# Substitutions in a nanobody designed against a Bordetella FxLYD protein

The target was the FxLYD domain-containing protein from Bordetella pertussis.

Target sequence: MTGSLSNQGAKRIGRAWVVFALYDSQGREIGRVKEQSIGPIAPGEIWQIRSTTPQPFERFSAIEIKAE

Starting nanobody (VHH), numbered sequentially along the chain: QVQLVETGGGLVQTGGSLRLSCKASGRGLSFLVVGWFRQAPGKERDFVAKIKMADGSTTYADSVKGRFTISRDNASNMVYLLMNNLKPEDTAVYYCAADWQSSIPMERAYDYDYWGQGTQVTVSS

This is the structural model for those sequences.
């Protein structure tokens, strides 16, 4: 499972978190995974997010994003 | 959205045993990493052990390896910390903590957003 977030603001982001929700083929939420950035994210920079889970899923979506 | 309640703390003599329990409630609990932390007076919360609910894999702090065992029961959403051969230096407030599984080690208190209220363990000489 991969994604990316860009810092479209004018200020550096010190740390970011994302929560992904996982869904089955019937659209039911079956789990969540949380990832955090390793370092700061400069204006215009892209955080490449990698996350893995042993459980199968059909779809995922980001349901929470935080930045400090 | 995840709530944790610890039970099982108390007073024991050196060399004794105690089992702590942590009940998790909420949704998607099979994707949690659940950890135990402990805090002695004047110290930071120190990592004790963690378990990944999905596969049961465990990690222990060096100071408790061979004496403590973390386990889980997915049917009841319970996590247990069996503490054997207790020593006075094990005296602390023990906290159950949880967060969603992640690519990071999950061995720092800062890595967890959900916390119980803590349960006191006192080991007498």
């Amino acid at each position: 499972m991969t994604g990316s977030l860009s810092n479209q603001g004018a200020k550096r982001i010190g740390r970011a978190w994302v929560v992904f929700a996982l869904y089955d083929s019937q659209g039911r939420e079956i789990g969540r995974v949380k990832e955090q950035s390793i370092g700061p994210i400069a204006p215009g920079e892209i955080w490449q997010i990698r996350s893995t889970t042993p459980q199968p899923f059909e779809r995922f979506s980001a349901i929470e994003i935080k930045a400090e | 959205q995840v709530q944790l309640v610890e039970t099982g703390g108390g007073l024991v003599q050196t060399g004794g045993s105690l089992r702590l329990s942590c009940k998790a409630s909420g949704r998607g609990l099979s994707f949690l990493v659940v950890g135990w932390f402990r805090q002695a007076p004047g110290k930071e919360r120190d990592f004790v052990a963690k378990i990944k609910m999905a596969d049961g894999s465990t990690t222990y702090a060096d100071s408790v390896k061979g004496r403590f065992t973390i386990s889980r029961d997915n049917a009841s959403n319970m996590v247990y910390l069996l503490m054997n051969n207790l020593k006075p230096e094990d005296t602390a407030v023990y906290y159950c903590a949880a967060d969603w599984q992640s690519s990071i080690p999950m061995e720092r208190a800062y890595d967890y957003d959900y916390w119980g209220q803590g349960t006191q363990v006192t080991v007498s000489s």

All structures and binding outcomes described here were computed, and none was measured.

## CDR3 and CDR1 along the target's strands

The first variant combined S103D and I104V in the binder's CDR3, where Ser103 hydrogen-bonded to target Glu35 through both backbone and side chain, and Ile104 rested against target Gln36. Predicted binding was much weaker, and no reliable complex was obtained. An aspartate beside Glu35 would bring negative charges together, a likely cause, although the shorter valine may also have contributed.

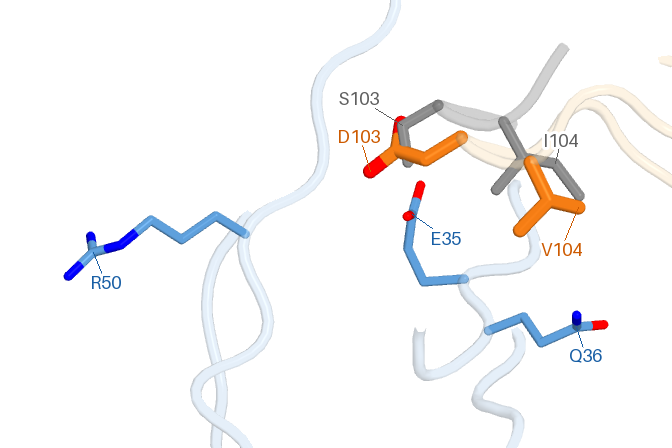
S103D and I104V near target Glu35, Gln36 and Arg50, with old side chains in gray, new ones in orange and target residues in blue. The close-ups each come from a single predicted structure, whose polar contacts are dashed; the description keeps to bonds found in a majority of the models.

D113P replaced a CDR3 aspartate that formed a salt bridge with target Lys34. The substitution was predicted to impair binding, and it left the binder's placement uncertain. Proline has no charge to pair with lysine and restricts the backbone, and either property could account for the loss.

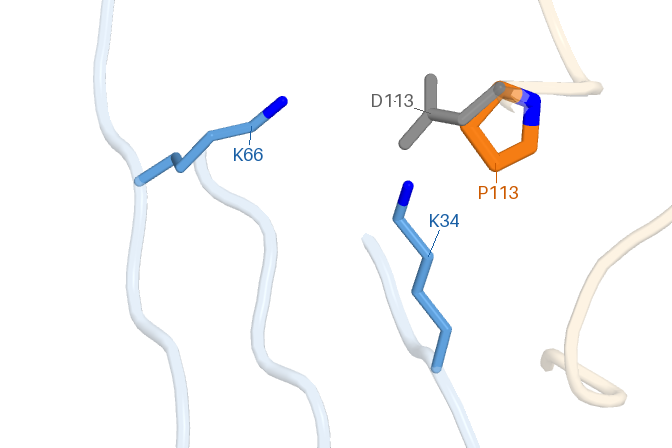
D113P, overlaid on the earlier design's pose, with target Lys34 and Lys66.

In CDR1, R27W exchanged an arginine that only grazed target Glu29. Predicted binding was essentially unchanged, and the substitution was not kept. The tryptophan lay against target Glu29, Gly31 and Arg32, but the contacts did not explain why this added packing brought no benefit.

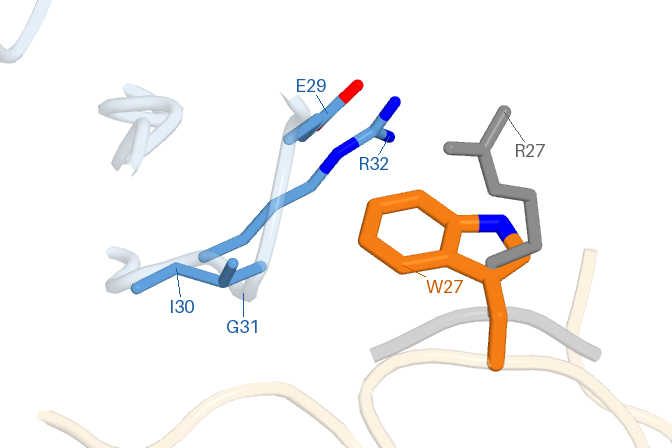
R27W beside target Glu29, Ile30, Gly31 and Arg32.

F31W and W100R altered two aromatic residues together. Binder Phe31 sat against target Leu22, Ile30, Gly31, Arg32 and Gln55, while binder Trp100 covered target Arg32, Val33 and Lys34. This variant was predicted to bind far worse and had no dependable pose. Arginine at position 100 would put a positive charge near target Arg32 and Lys34, and tryptophan may have been too large for position 31.

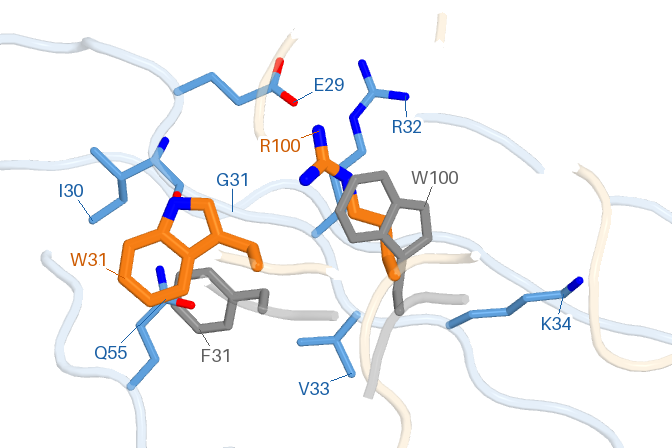
F31W and W100R with target Glu29 through Lys34 and Gln55.

The next variant carried D99Y, S102Y and I104L. Binder Asp99 lay against target Lys34 in a salt bridge, Ser102 hydrogen-bonded to that lysine's backbone and to target Glu35, and Ile104 touched target Gln36. Predicted binding was sharply reduced, and new contacts could not be assigned. The tyrosines probably disrupted close polar pairings, although no substitution was tested separately.

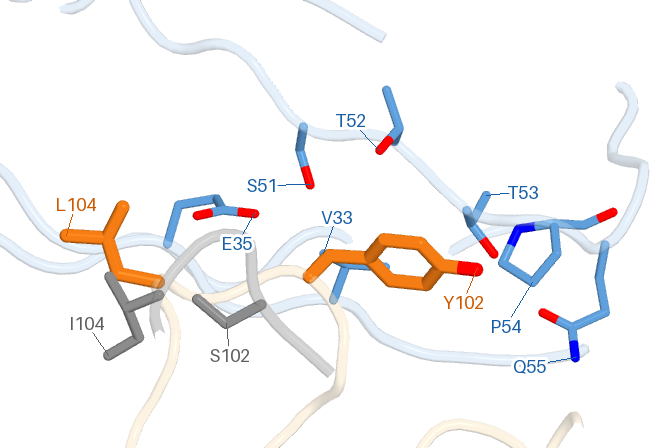
S102Y and I104L, overlaid on the earlier design's pose, with target Val33, Glu35 and Ser51 through Gln55.

F31S, D99H and D113S changed the phenylalanine that lay across target Ile30 to Arg32, along with both aspartates paired with target Lys34. Together they were predicted to impair binding severely. No convincing pose emerged, plausibly because the binder had given up a broad nonpolar surface and its negative charges around Lys34 at once.

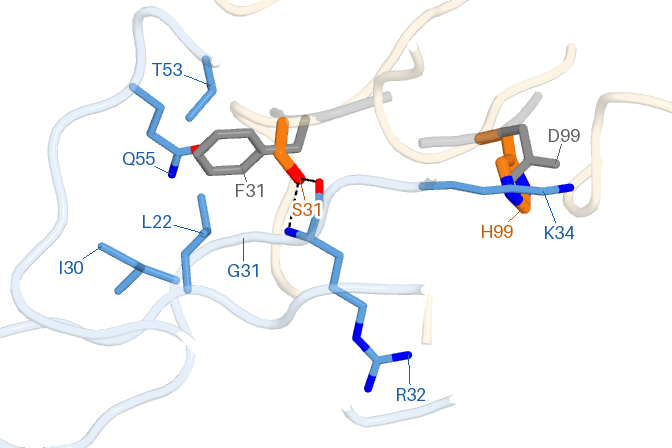
F31S and D99H among target residues including Leu22, Ile30, Arg32, Lys34 and Gln55.

W100L was paired with R108S. Binder Trp100 rested on target Arg32 to Lys34, and binder Arg108 lay near the like charge of target Arg15. Predicted binding was weaker, with no well-defined complex. Any relief of charge repulsion seems to have been outweighed, perhaps because leucine covers less of the strand than tryptophan does.

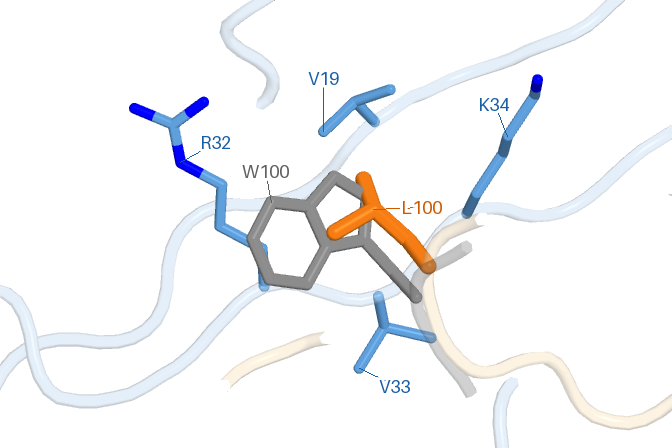
W100L with target Val19, Arg32, Val33 and Lys34.

## The target's loops at Thr52 to Gln55 and Glu29

A54G, Q101F and A109S were introduced together. Ala54 in CDR2 brushed target Gln55, and binder Ala109 had no persistent target contact. Binder Gln101 hydrogen-bonded to target Thr53 and, backbone to backbone, to target Lys34. Predicted binding was improved, and this variant replaced the starting sequence as the working design.

The new Phe101 kept the backbone bond and settled against target Val33, Thr52, Thr53 and Pro54, while binder Phe31 also reached Pro54. Neither Gly54 nor Ser109 of the binder engaged the target consistently. Nonpolar packing at position 101 is therefore the likeliest explanation, though the other substitutions may have affected loop shape.

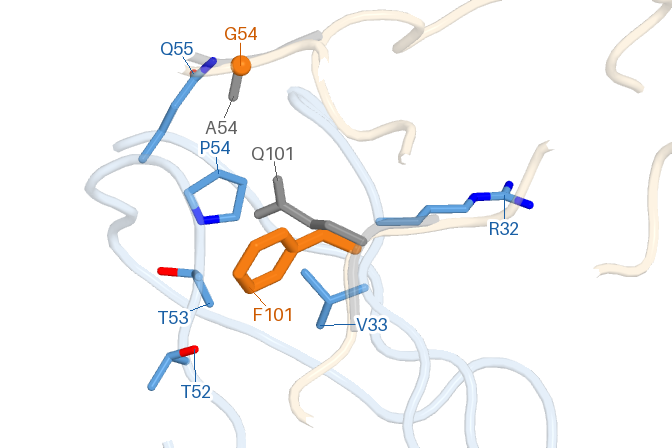
Q101F and A54G with target Arg32, Val33 and Thr52 through Gln55.

G28F added a side chain at a CDR1 glycine that had made no lasting contact with the target. The variant was predicted to bind better and became the working design. Binder Phe28 spread over target Glu29, Ile30, Gly31 and Arg32, and binder Trp100 gained contact with target Val19. As the only change, G28F accounted for the gain. A flat ring probably suits this stretch because target Gly31 has no side chain to shield its backbone. R27W had reached much the same surface without benefit, which suggests that the ring's point of attachment mattered.

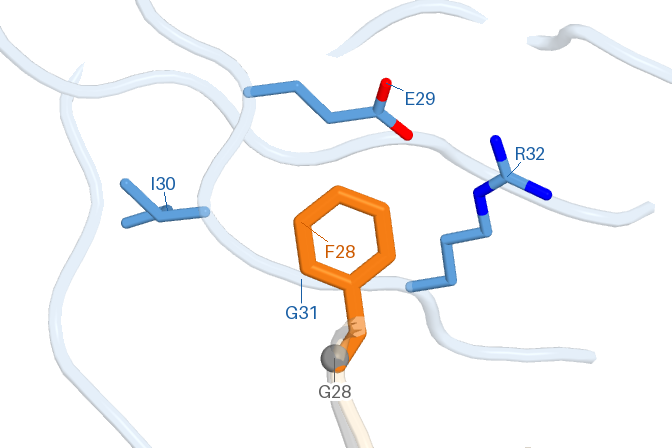
G28F beside target Glu29, Ile30, Gly31 and Arg32.

F101L replaced the ring that lay against target Val33 and Thr52 to Pro54. Predicted binding was about the same, and the working design retained phenylalanine. Leucine preserved the backbone bond to target Lys34 but packed only against target Pro54. This suggests that an aromatic ring was not essential, and that nonpolar contact with the proline supplied much of what phenylalanine offered.

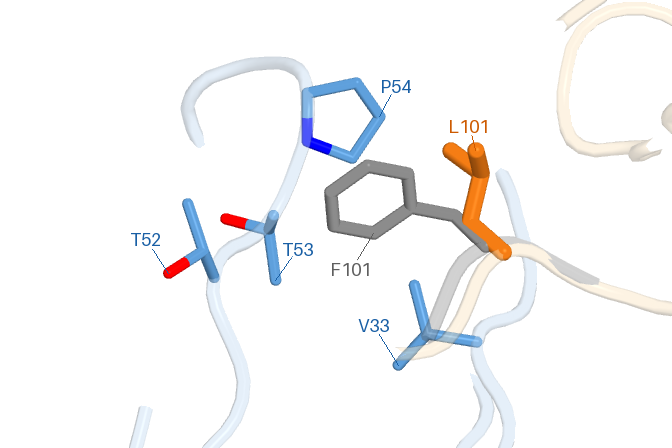
F101L with target Val33, Thr52, Thr53 and Pro54.

F101W changed the same ring, this time with S102T at the serine that hydrogen-bonded to target Glu35 and the Lys34 backbone. The pair was predicted to improve binding, and both substitutions entered the working design.

Binder Trp101 packed against target Val33, Thr53 and Pro54, kept the backbone bond to Lys34, and added hydrogen bonds to the backbone and side chain of target Thr52. Binder Thr102 preserved the serine's bonds, and Phe31 gained contact with target Val33. Tryptophan's ring NH, which phenylalanine and leucine lack, plausibly suited this partly polar loop. The branched threonine may also have steadied CDR3, so the gain could not be assigned to either substitution alone.

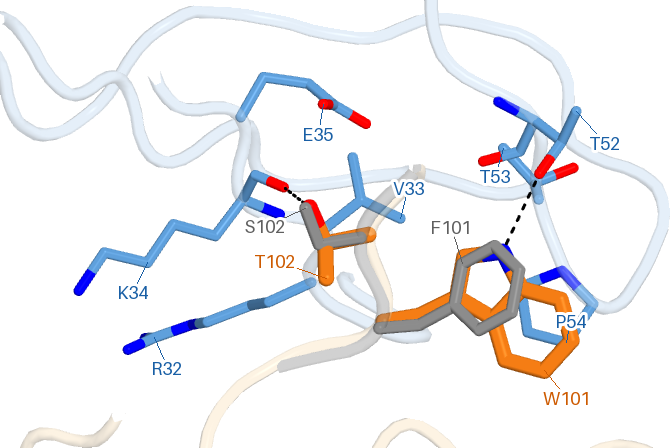
F101W and S102T with target Arg32 through Glu35 and Thr52 through Pro54.

## The surface around target Lys34, Glu35 and Gln36

S103G and Y110I replaced the serine bonded to target Glu35 and a tyrosine that leaned on target Arg15. Predicted binding was reduced relative to the working design. Binder Gly103 only skimmed target Glu35 and Thr52, and Ile110 made no sustained contact. Binder Trp100 also lost its packing against target Lys34, and Trp101 its bond to the backbone of target Thr52. Beyond the direct losses, a flexible glycine may have loosened the neighboring part of CDR3.

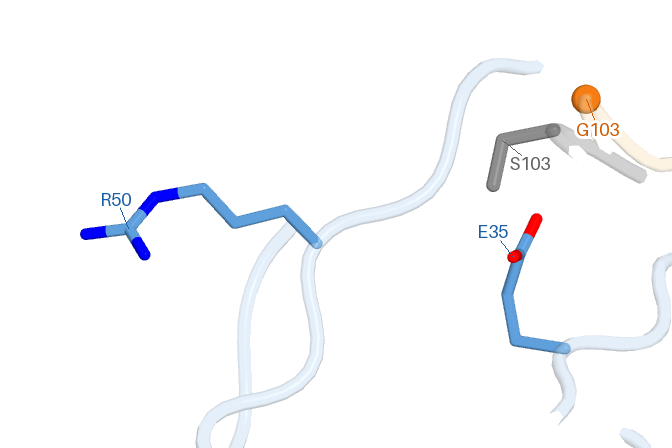
S103G with target Glu35 and Arg50.

Another variant combined T102Q, I104Y and D113I. Binder Thr102 had bonded to target Lys34 and Glu35, Ile104 had touched target Gln36, and Asp113 had paired with the charge of Lys34. Predicted binding was far weaker, and the binder could not be placed reliably. Loss of the salt bridge would be consistent with the D113P result, while the larger side chains at 102 and 104 may have crowded the strand.

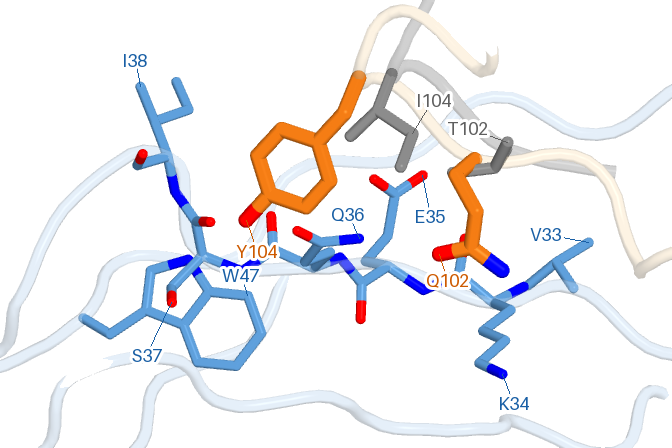
T102Q and I104Y, overlaid on the earlier design's pose, with target Val33 through Ile38 and Trp47.

W100I, T102D and Y110T changed the tryptophan covering target Val19 and Arg32 to Lys34, the threonine bonded to target Lys34 and Glu35, and the tyrosine against target Arg15. The resulting nanobody was predicted to bind much worse, and its contacts remained unresolved. Smaller side chains in place of the aromatic rings and a negative charge next to Glu35 were both plausible causes.

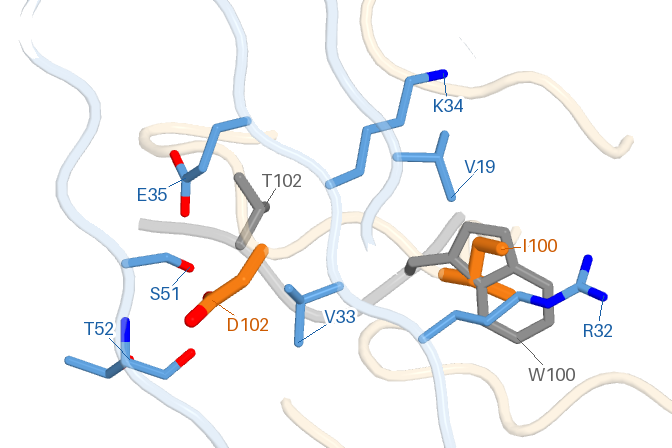
W100I and T102D, overlaid on the earlier design's pose, with target Val19, Arg32 through Glu35, Ser51 and Thr52.

F31H, W100L and W101F altered the binder rings gathered around target Val33, which between them also reached target Val19, Leu22 and Pro54. Predicted binding was greatly reduced, with no trustworthy pose. Phenylalanine at 101 had been compatible with earlier working designs, so the more polar histidine and smaller leucine probably contributed much of the loss.

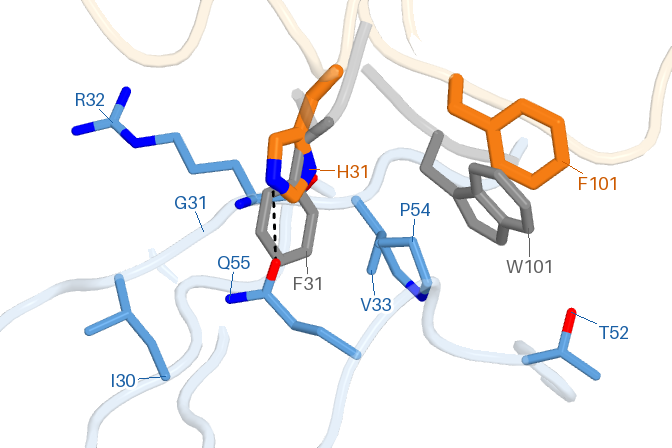
F31H and W101F with target Ile30 through Val33, Thr52, Pro54 and Gln55.

D99G, T102G and I104W affected the salt bridge to target Lys34, the hydrogen bonds to target Lys34 and Glu35, and the packing against target Gln36, respectively. The combination was predicted to impair binding. Binder Trp104 extended across target Lys34 to Gln36, but Gly99 had no stable contact and Gly102 made only glancing ones. Wider packing apparently did not make up for the missing polar bonds and the added flexibility.

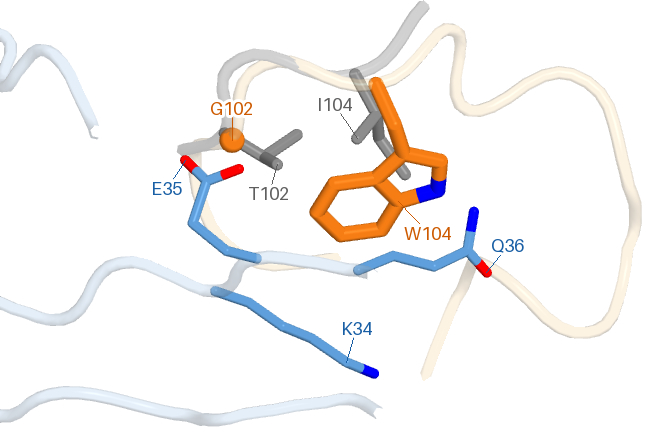
I104W and T102G with target Lys34, Glu35 and Gln36.

W101R and D111A replaced the tryptophan seated against target Val33 and the Thr52 loop, and an aspartate that hydrogen-bonded to target Gln36 in the working design. Predicted binding was much weaker, and no clear binding mode was found. Arginine is probably a poor match for the nonpolar surfaces of target Val33 and Pro54, though loss of the Gln36 bond may have mattered too.

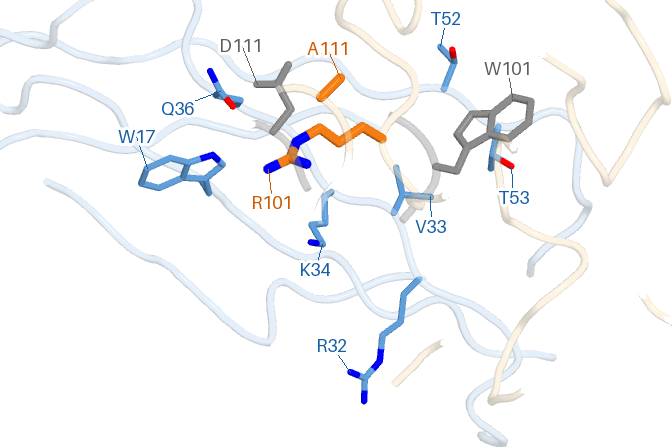
W101R and D111A with target Trp17, Arg32 through Lys34, Gln36, Thr52 and Thr53.

D99E and S103E put glutamates in place of the aspartate paired with target Lys34 and the serine bonded to target Glu35. This variant was predicted to bind far worse. Binder Glu99 kept the salt bridge, whereas Glu103 lost the bonds to Glu35 and instead packed against and hydrogen-bonded to target Thr52. Binder Trp100 no longer lay against Lys34. As with S103D, repulsion from Glu35 is a likely reason, although the longer side chain at 99 could have disturbed its neighbor.

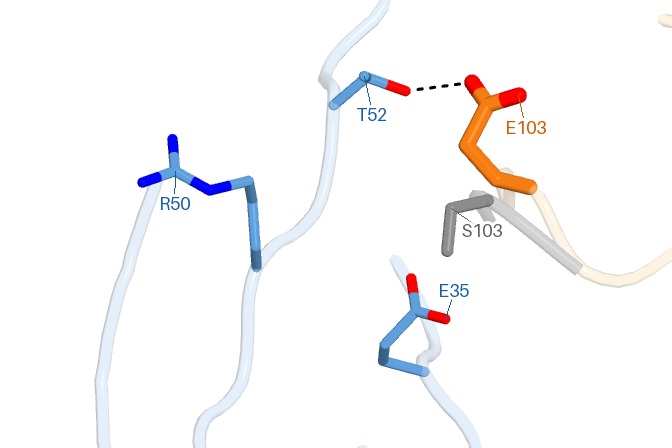
S103E with target Glu35, Arg50 and Thr52.

S103H changed only the serine whose backbone and hydroxyl both bonded to target Glu35. Predicted binding was reduced. Histidine still hydrogen-bonded to Glu35, but the backbone bond was gone, suggesting that a small side chain let the binder's main chain approach the glutamate.

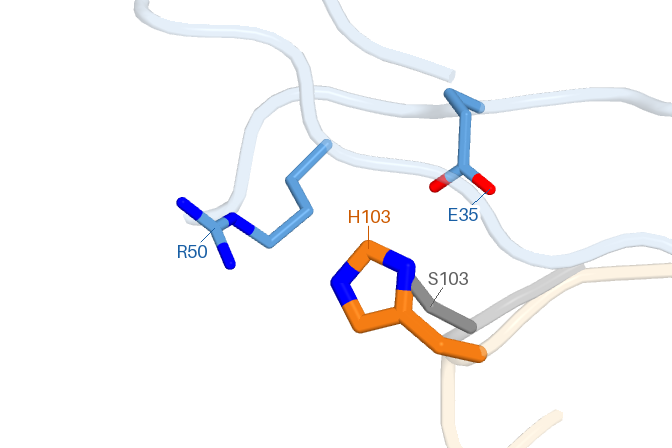
S103H with target Glu35 and Arg50.

## The interface as a whole

The best design carried G28F, A54G, Q101W, S102T and A109S relative to the starting nanobody. Its predicted binding was far stronger than at the start, and its interface was modelled with moderate confidence.

Final nanobody sequence: QVQLVETGGGLVQTGGSLRLSCKASGRFLSFLVVGWFRQAPGKERDFVAKIKMGDGSTTYADSVKGRFTISRDNASNMVYLLMNNLKPEDTAVYYCAADWWTSIPMERSYDYDYWGQGTQVTVSS

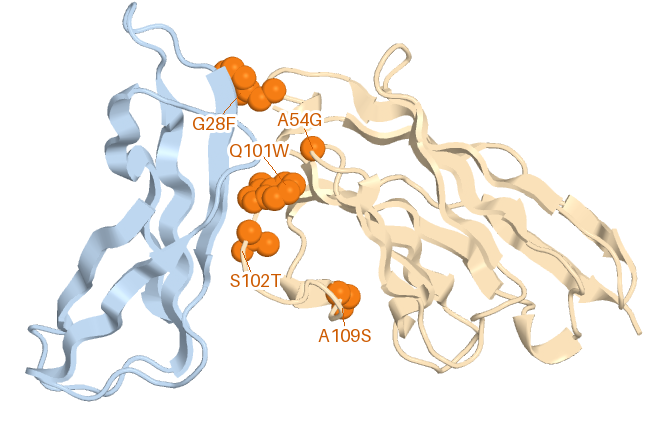
The whole final complex, with the target in pale blue, the binder in pale orange and side chains that differ from the start as orange spheres.

The predictions favor a binder that covers target Glu29 to Lys34 with aromatic side chains, here Phe28, Phe31 and Trp100. At binder position 101 they favor a largely nonpolar residue that reaches target Pro54 while its backbone pairs with target Lys34. Tryptophan there also offers hydrogen bonds to target Thr52.

Further along the strand, they favor acidic binder residues, Asp99 and Asp113, around target Lys34, and small hydroxyl residues, Thr102 and Ser103, at target Glu35. Binder Ile104 and Asp111 at target Gln36, and binder Tyr110 at target Arg15, completed the interface, although their individual contributions were not isolated.

The predictions argue against acidic residues facing target Glu35, bulky residues or glycine at binder positions 102 and 103, arginine at 100 or 101, smaller side chains at 31 and 100, and removal of the charges paired with target Lys34. Most of these cautions rest on combined substitutions, with only D113P and S103H predicted to impair binding when tested alone.